Side chains at the interface of a minibinder and a cyanobacterial metal-binding protein

The target, a metal-binding protein from Cyanophyceae: MSKPVLFVCQSCNLSSQKDLEPPLGISLVNRLNEINSDKFVVQAIECLWMCERGCVVALCANNLPTYLFTDLPLHEIPEALVKFAELYLNSKGKFIPHSKLPQVLQSAHVARIPAIQAG

The starting binder, a helical protein of 90 residues: GHLKMSEEARERLMALMTAFRLLARLNPGNARNYQRAFHRQFEELIREHLGGDPRQRRAFQKLIRQLTNAKNEREIRRLMREVKRAMRRS

The predicted pose of the binder on its target:
């Protein structure tokens, strides 16, 4: 059974804080790895092509929708992403309304891409 | 207004591009199925914003294939300018 993957752009900072070292994305990866309970894989990626909208993460799995978050706020994000990943798994591919997102994530921009079927 | 509709379509295209490339990276053996599925979604998005003009749709199908192969945001921005240019010539 393959786990979902949470891709995290490791090069992203907010436009107002572009000089942070390490970039916010790297700090986010480190914190997610500290609290991850093995329900999903955290994977750093160099670029998600939306770095001007940092921070950027995407939650993907085979046969489930992809959720792409941009404009992530700075605080409580790792915990909110873990909580969302649990909701994502429990949804089994069903639509998750914006109002059901963890509150911290409701301030982010969300793109939902429907599940891709084989064939 | 008017710019909001165009900007929203651009943002949606970028999100679809990102999702396609991430899913293809996650499961390379399924990349062709992802490409076909995302081409359908790209076509629907373009149709909603451009209508059903057959000539325009053919031009955008070619550009969508280039977009699915784009390597970075600069290349995506260049391709989006080509899409805008193609719309004016139709």
């Amino acid at each position: 059974m393959s786990k979902p993957v949470l891709f995290v752009c490791q090069s992203c900072n907010l436009s107002s804080q572009k000089d942070l070292e390490p970039p916010l994305g790297i700090s986010l990866v480190n914190r997610l790895n500290e609290i991850n309970s093995d329900k999903f894989v955290v994977q750093a990626i160099e670029c998600l092509w939306m770095c001007e909208r940092g921070c950027v993460v995407a939650l993907c799995a085979n046969n489930l929708p992809t959720y792409l978050f941009t404009d992530l706020p700075l605080h409580e994000i790792p915990e909110a992403l873990v909580k969302f990943a649990e909701l994502y798994l429990n949804s089994k591919g069903k639509f998750i309304p914006h109002s059901k997102l963890p509150q911290v994530l409701q301030s982010a921009h969300v793109a939902r891409i429907p599940a891709i079927q084989a064939g | 207004g008017h710019l909001k509709m165009s900007e929203e379509a651009r943002e949606r295209l970028m999100a679809l591009m990102t999702a396609f490339r991430l899913l293809a990276r996650l499961n390379p053996g399924n990349a062709r199925n992802y490409q076909r599925a995302f081409h359908r979604q790209f076509e629907e998005l373009i149709r909603e914003h451009l209508g059903g003009d057959p000539r325009q749709r053919r031009a955008f199908q070619k550009l969508i294939r280039q977009l699915t192969n784009a390597k970075n945001e600069r290349e995506i921005r260049r391709l989006m300018r080509e899409v805008k240019r193609a719309m004016r010539r139709s």

The site combined a largely nonpolar strand surface, including the target's V5, F7, I45, C60 and I113, with surrounding loops that carried L48, W49, E52, R53, N62 and I116. The binder laid its first helix across this surface, while its second helix met the target near I116.

All structures and binding outcomes described here came from computation, not experiment. Each design was compared with the reference, the best design up to that point, which was initially the starting binder. Mutations always name binder residues.

The first design combined N72F, in a loop, with E73F, in the fourth helix. Neither original residue had a steady contact with the target. The design ranked lower, and no reliable bound arrangement emerged. Two aromatic rings in place of polar groups may have disturbed the binder locally, but there were no contacts to confirm this.

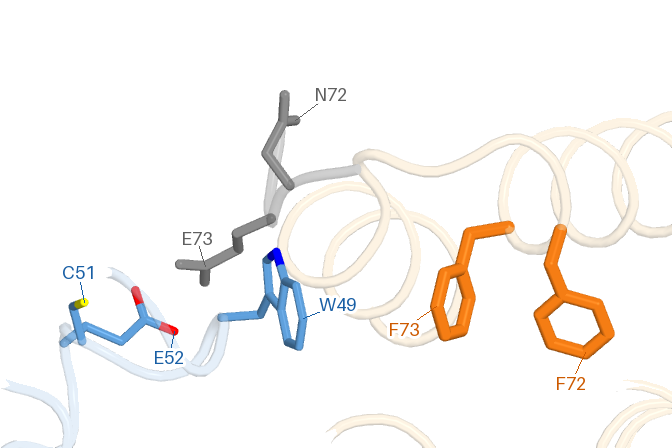
N72F and E73F overlaid on the earlier pose near target W49, C51 and E52, with old side chains gray, new ones orange and target residues blue. These views use one predicted model apiece and draw its polar contacts as dashes; the description keeps to bonds found in a majority of the models.

Y34I changed a second-helix tyrosine that rested against the target's I116. The modelled interface improved, and this design became the reference. The isoleucine only grazed I116, so added contact did not explain the gain. A smaller side chain may have let the helix settle more comfortably.

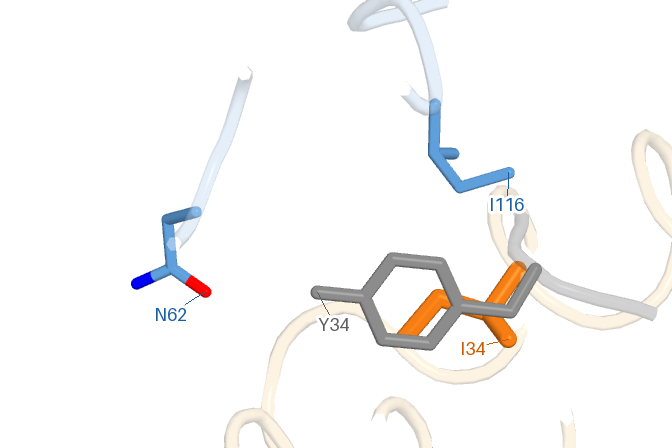
Y34I beside target N62 and I116.

L23I and L26W came together in the first helix. L23 lightly brushed the target's C60, A61, T66 and I116, while L26 sat against V5, C60 and A61. The design ranked far lower and could not be placed on the target with confidence. Tryptophan may have been too bulky, or isoleucine's branch near the backbone may have strained the helix.

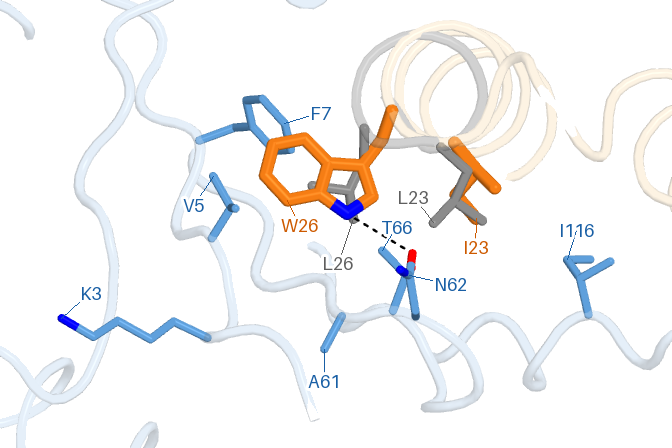
L23I and L26W among target V5, F7, A61, N62, T66 and I116.

The next design paired I34Y, which restored tyrosine where isoleucine skimmed the target's I116, with A86L, at a fourth-helix position lacking steady target contact. It was predicted to bind much more weakly, with no dependable pose. The reversal presumably surrendered the earlier gain, but the starting binder had docked with tyrosine, so A86L may have contributed too.

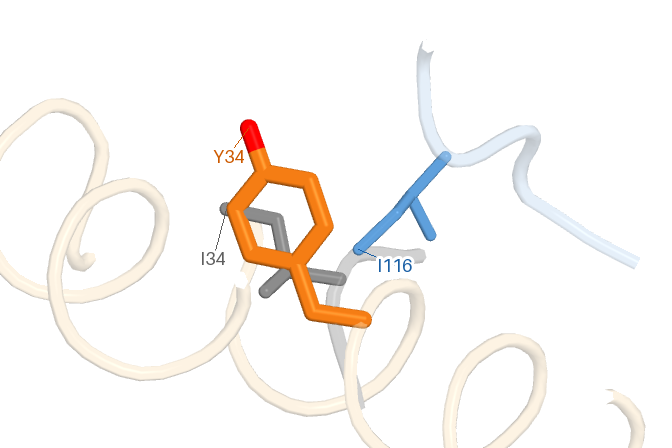
I34Y next to target I116.

L22M altered a leucine nestled against the target's F7, L48 and C60, and K84R altered a fourth-helix lysine that formed a salt bridge with the target's E52. Together they were expected to hurt badly, and the binder's placement became uncertain. Both kept the general chemistry of the original residue, suggesting that shape mattered at one or both positions.

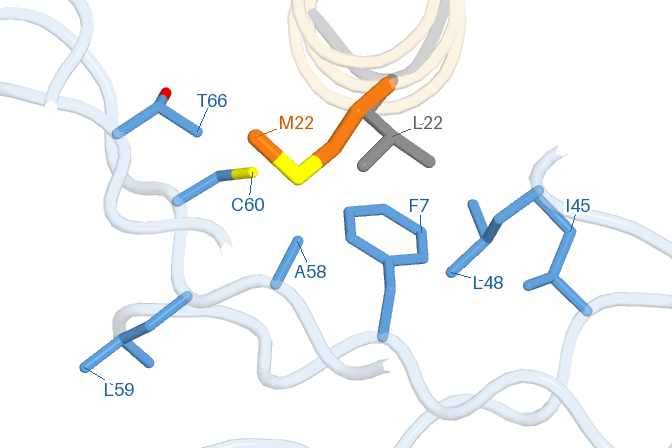
L22M overlaid on the earlier pose, near target F7, I45, L48 and C60.

A19K replaced a first-helix alanine lying against the target's I113. This design ranked far below the reference and yielded no trustworthy complex. The likely reason was that a long, charged side chain could not fit where a methyl group had met a nonpolar surface.

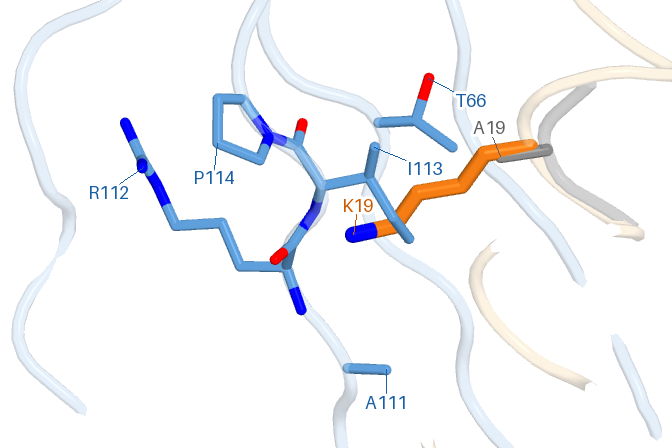
A19K overlaid on the earlier pose, near target T66, A111, I113 and P114.

E11R and L26S changed opposite ends of the first helix. E11 formed a salt bridge with the target's R53, and L26 touched V5, C60 and A61. The pair was predicted to weaken binding greatly, and no convincing pose remained. Arginine would face a like charge, and serine would give up nonpolar contact. Either could have been responsible.

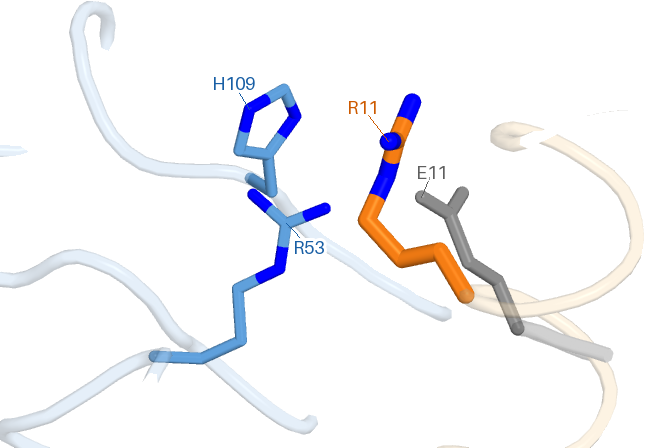
E11R near target R53 and H109.

R21F replaced a first-helix arginine that leaned on the target's I45 and hydrogen-bonded to the backbone of C47. The design ranked higher and became the reference. Phenylalanine kept the I45 contact without the hydrogen bond. Elsewhere, binder L26 traded the target's A61 for F7, and binder R77 reached the target's W49. An uncharged, hydrophobic side chain probably suited the surroundings of I45 better.

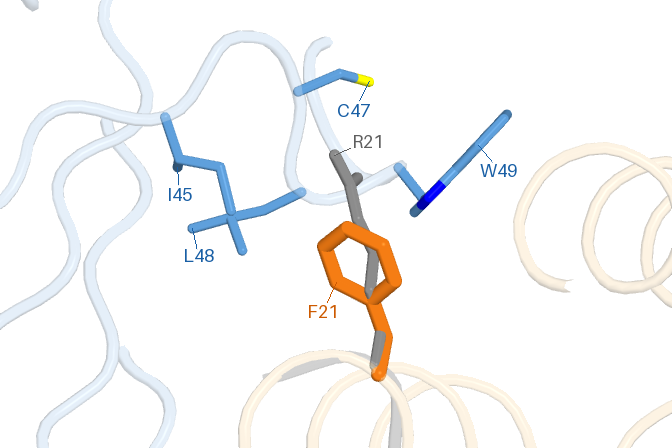
R21F beside target I45, C47, L48 and W49.

F21W then enlarged that ring against the target's I45. The ranking was essentially unchanged, and phenylalanine stayed. Tryptophan reached the target's W49 as well as I45, and binder I34 pressed closer to I116, but binder R25 lost its contact with I45. These gains and losses may have cancelled.

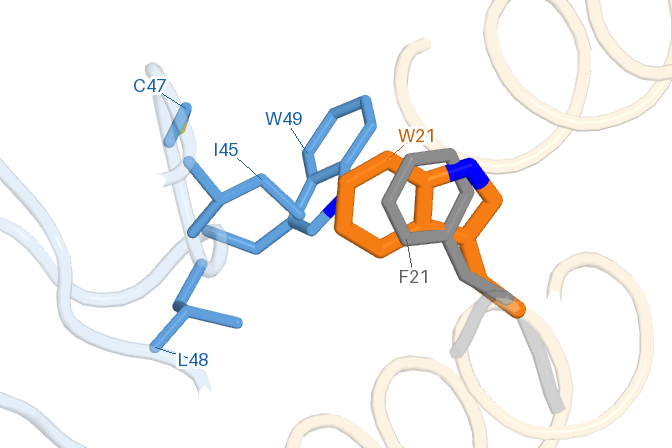
F21W beside target I45, C47, L48 and W49.

E11K changed the glutamate paired with the target's R53. The modelled interface deteriorated. Lysine lay against R53, bringing two positive charges together, and a new contact between binder K84 and the target's W49 did not compensate. Exchanging attraction for repulsion was the likely cost.

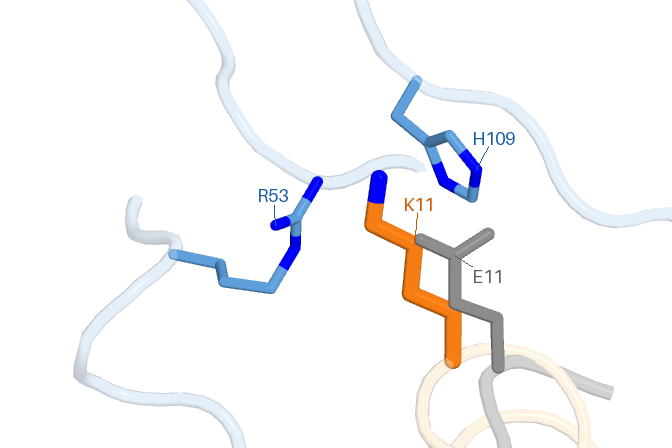
E11K near target R53 and H109.

R12Y and F21L were made together in the first helix. R12 had no steady target contact, and F21 lay against the target's I45. The design was predicted to bind more tightly, and both mutations passed into the reference. Y12 now met the target's I113, as did binder L16, while L21 only brushed L48. Binder R77 gained a hydrogen bond to the target's C47 backbone, and binder L22 lost contact with L48. Better coverage of the nonpolar I113 was a plausible explanation, although neither mutation was tested alone.

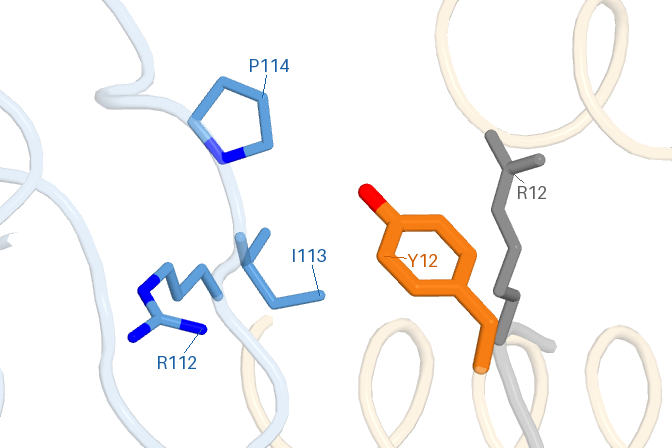
R12Y near target R112, I113 and P114.

N33F replaced a second-helix asparagine that touched the target's A118 and hydrogen-bonded to its backbone. The design ranked about level with the reference and was not kept. The ring spread across the target's I116, Q117 and A118, apparently gaining about as much in packing as was lost with the hydrogen bond.

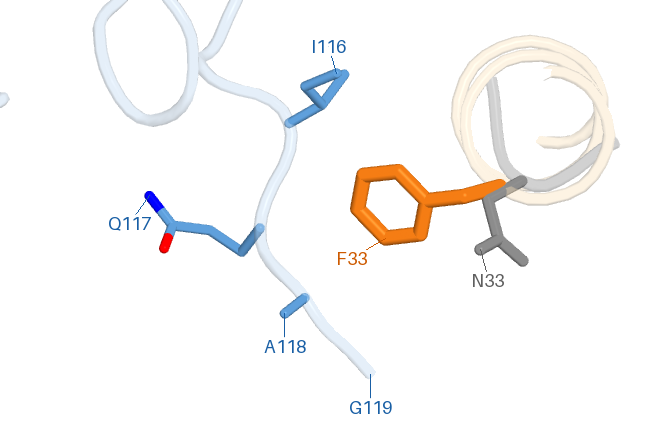
N33F along target I116, Q117, A118 and G119.

L16I exchanged a first-helix leucine resting on the target's I113 for its isomer. The modelled interface deteriorated sharply. Isoleucine scarcely reached I113, and binder Y12 lost that residue too. Binder T18 shifted from the target's L48 to W49, and binder R25 lost a hydrogen bond to Q43. New contacts from binder L21 and L22 did not make up for this. Branching close to the backbone probably changed how the whole helix sat.

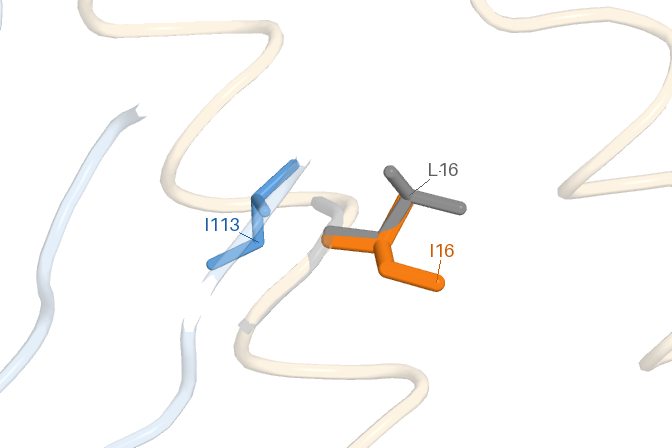
L16I beside target I113.

E11D shortened the glutamate that paired with the target's R53 and hydrogen-bonded to H109. Predicted binding hardly changed, and glutamate was retained. Aspartate preserved the salt bridge but lost the bond to H109. Taken with E11K, this suggested that charge mattered more here than reach.

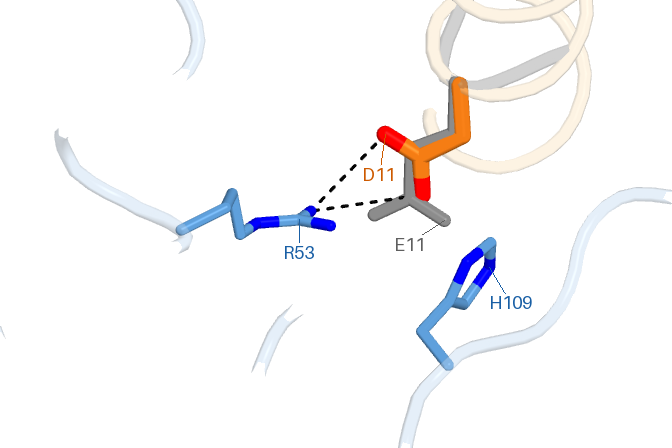
E11D near target R53 and H109.

L16I appeared again, with L26M. In the reference, L16 touched the target's I113, and L26 touched V5 and F7. The design ranked much lower. I16 did contact I113 this time, and M26 extended to C60 and A61 while keeping V5 and F7. However, binder Y12 again left I113, and binder R25 and R77 lost their hydrogen bonds to the target's Q43 and C47. Because L16I alone had caused a large drop, the result did not establish that methionine was harmful.

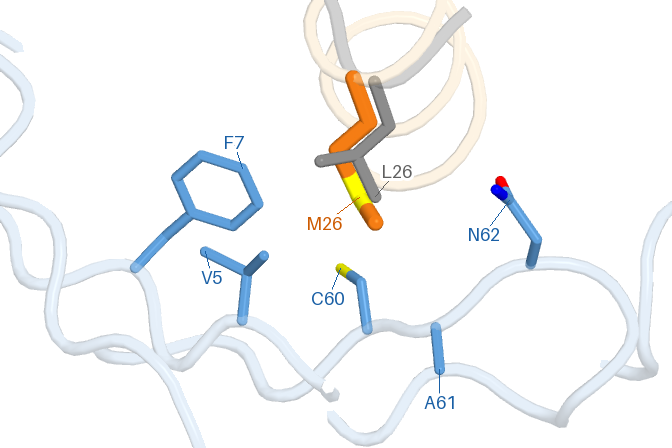
L26M among target V5, F7, C60, A61 and N62.

Another design combined E11D, at the contact with the target's R53 and H109, and F42M, at a second-helix position with no steady target contact. The combination was expected to hurt substantially. D11 kept its salt bridge, and M42 stayed clear of the target. Elsewhere, binder F38 lost the target's I116, binder R25 lost its bond to Q43, and binder T18 moved from L48 to W49. Since E11D alone had been neutral, suspicion fell on F42M, which may have disturbed the internal packing that positioned the helices.

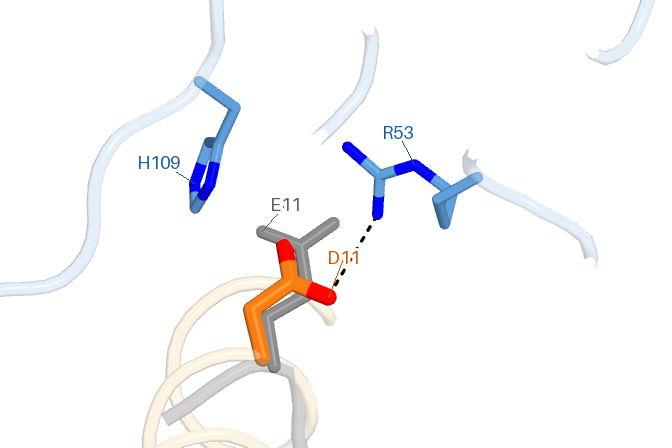
E11D with target R53 and H109.

N27D changed a loop asparagine hydrogen-bonded to the target's N62, and L79V changed a fourth-helix leucine with no steady target contact. The ranking held about steady, and neither was adopted. D27 kept the hydrogen bond and also rested against N62, V79 made no lasting target contact, and binder F38 gained the target's I113. Aspartate can accept a hydrogen bond much as asparagine does, which may explain the tolerance.

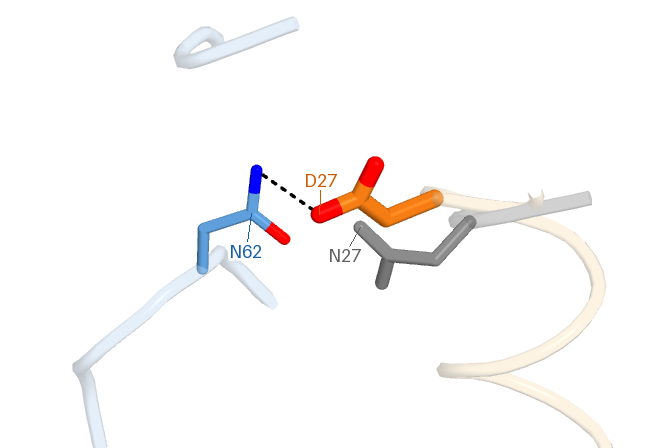
N27D beside target N62.

The best design overall was therefore the reference established by R12Y and F21L. It differed from the start by R12Y, R21L and Y34I, ranked far higher, and had a confidently predicted interface.

Its sequence: GHLKMSEEAREYLMALMTAFLLLARLNPGNARNIQRAFHRQFEELIREHLGGDPRQRRAFQKLIRQLTNAKNEREIRRLMREVKRAMRRS

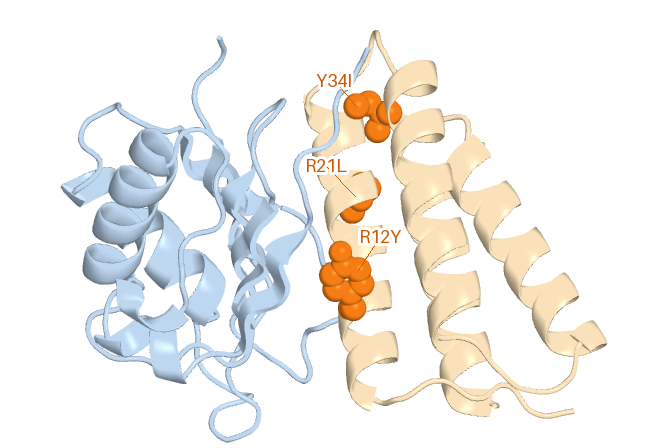
The final complex, with the target pale blue, the binder pale orange and side chains that differ from the start as orange spheres.

The predictions favored a binder whose first helix fitted closely against the target's nonpolar surface. Around the target's I113, that meant leucine at binder position 16, a small residue at 19 and, in the best design, tyrosine at 12. Binder L22 and L26 covered the target's V5, F7 and C60, while T18 met L48 and L68. Position 21 fared well with hydrophobic residues, with no benefit from tryptophan's extra bulk. In the second helix, binder A37 and F38 covered the target's I116, and isoleucine was preferred to tyrosine at 34.

Around this core, the predictions favored an acid of either length at binder position 11, facing the target's R53. The best model also had hydrogen bonds from binder R25, N27 and N33 to the target's Q43, N62 and A118. Binder R77, M80 and R81 gathered around the target's W49, and K84 paired with E52, although none of these fourth-helix contacts was tested alone.

The clearest things to avoid were a positive charge at binder position 11, lysine at 19 and isoleucine at 16. Paired mutations also counselled caution with tryptophan or serine at 26, with changes to L22, L23 or K84, and with replacing residues such as F42, which may support the interface without touching the target.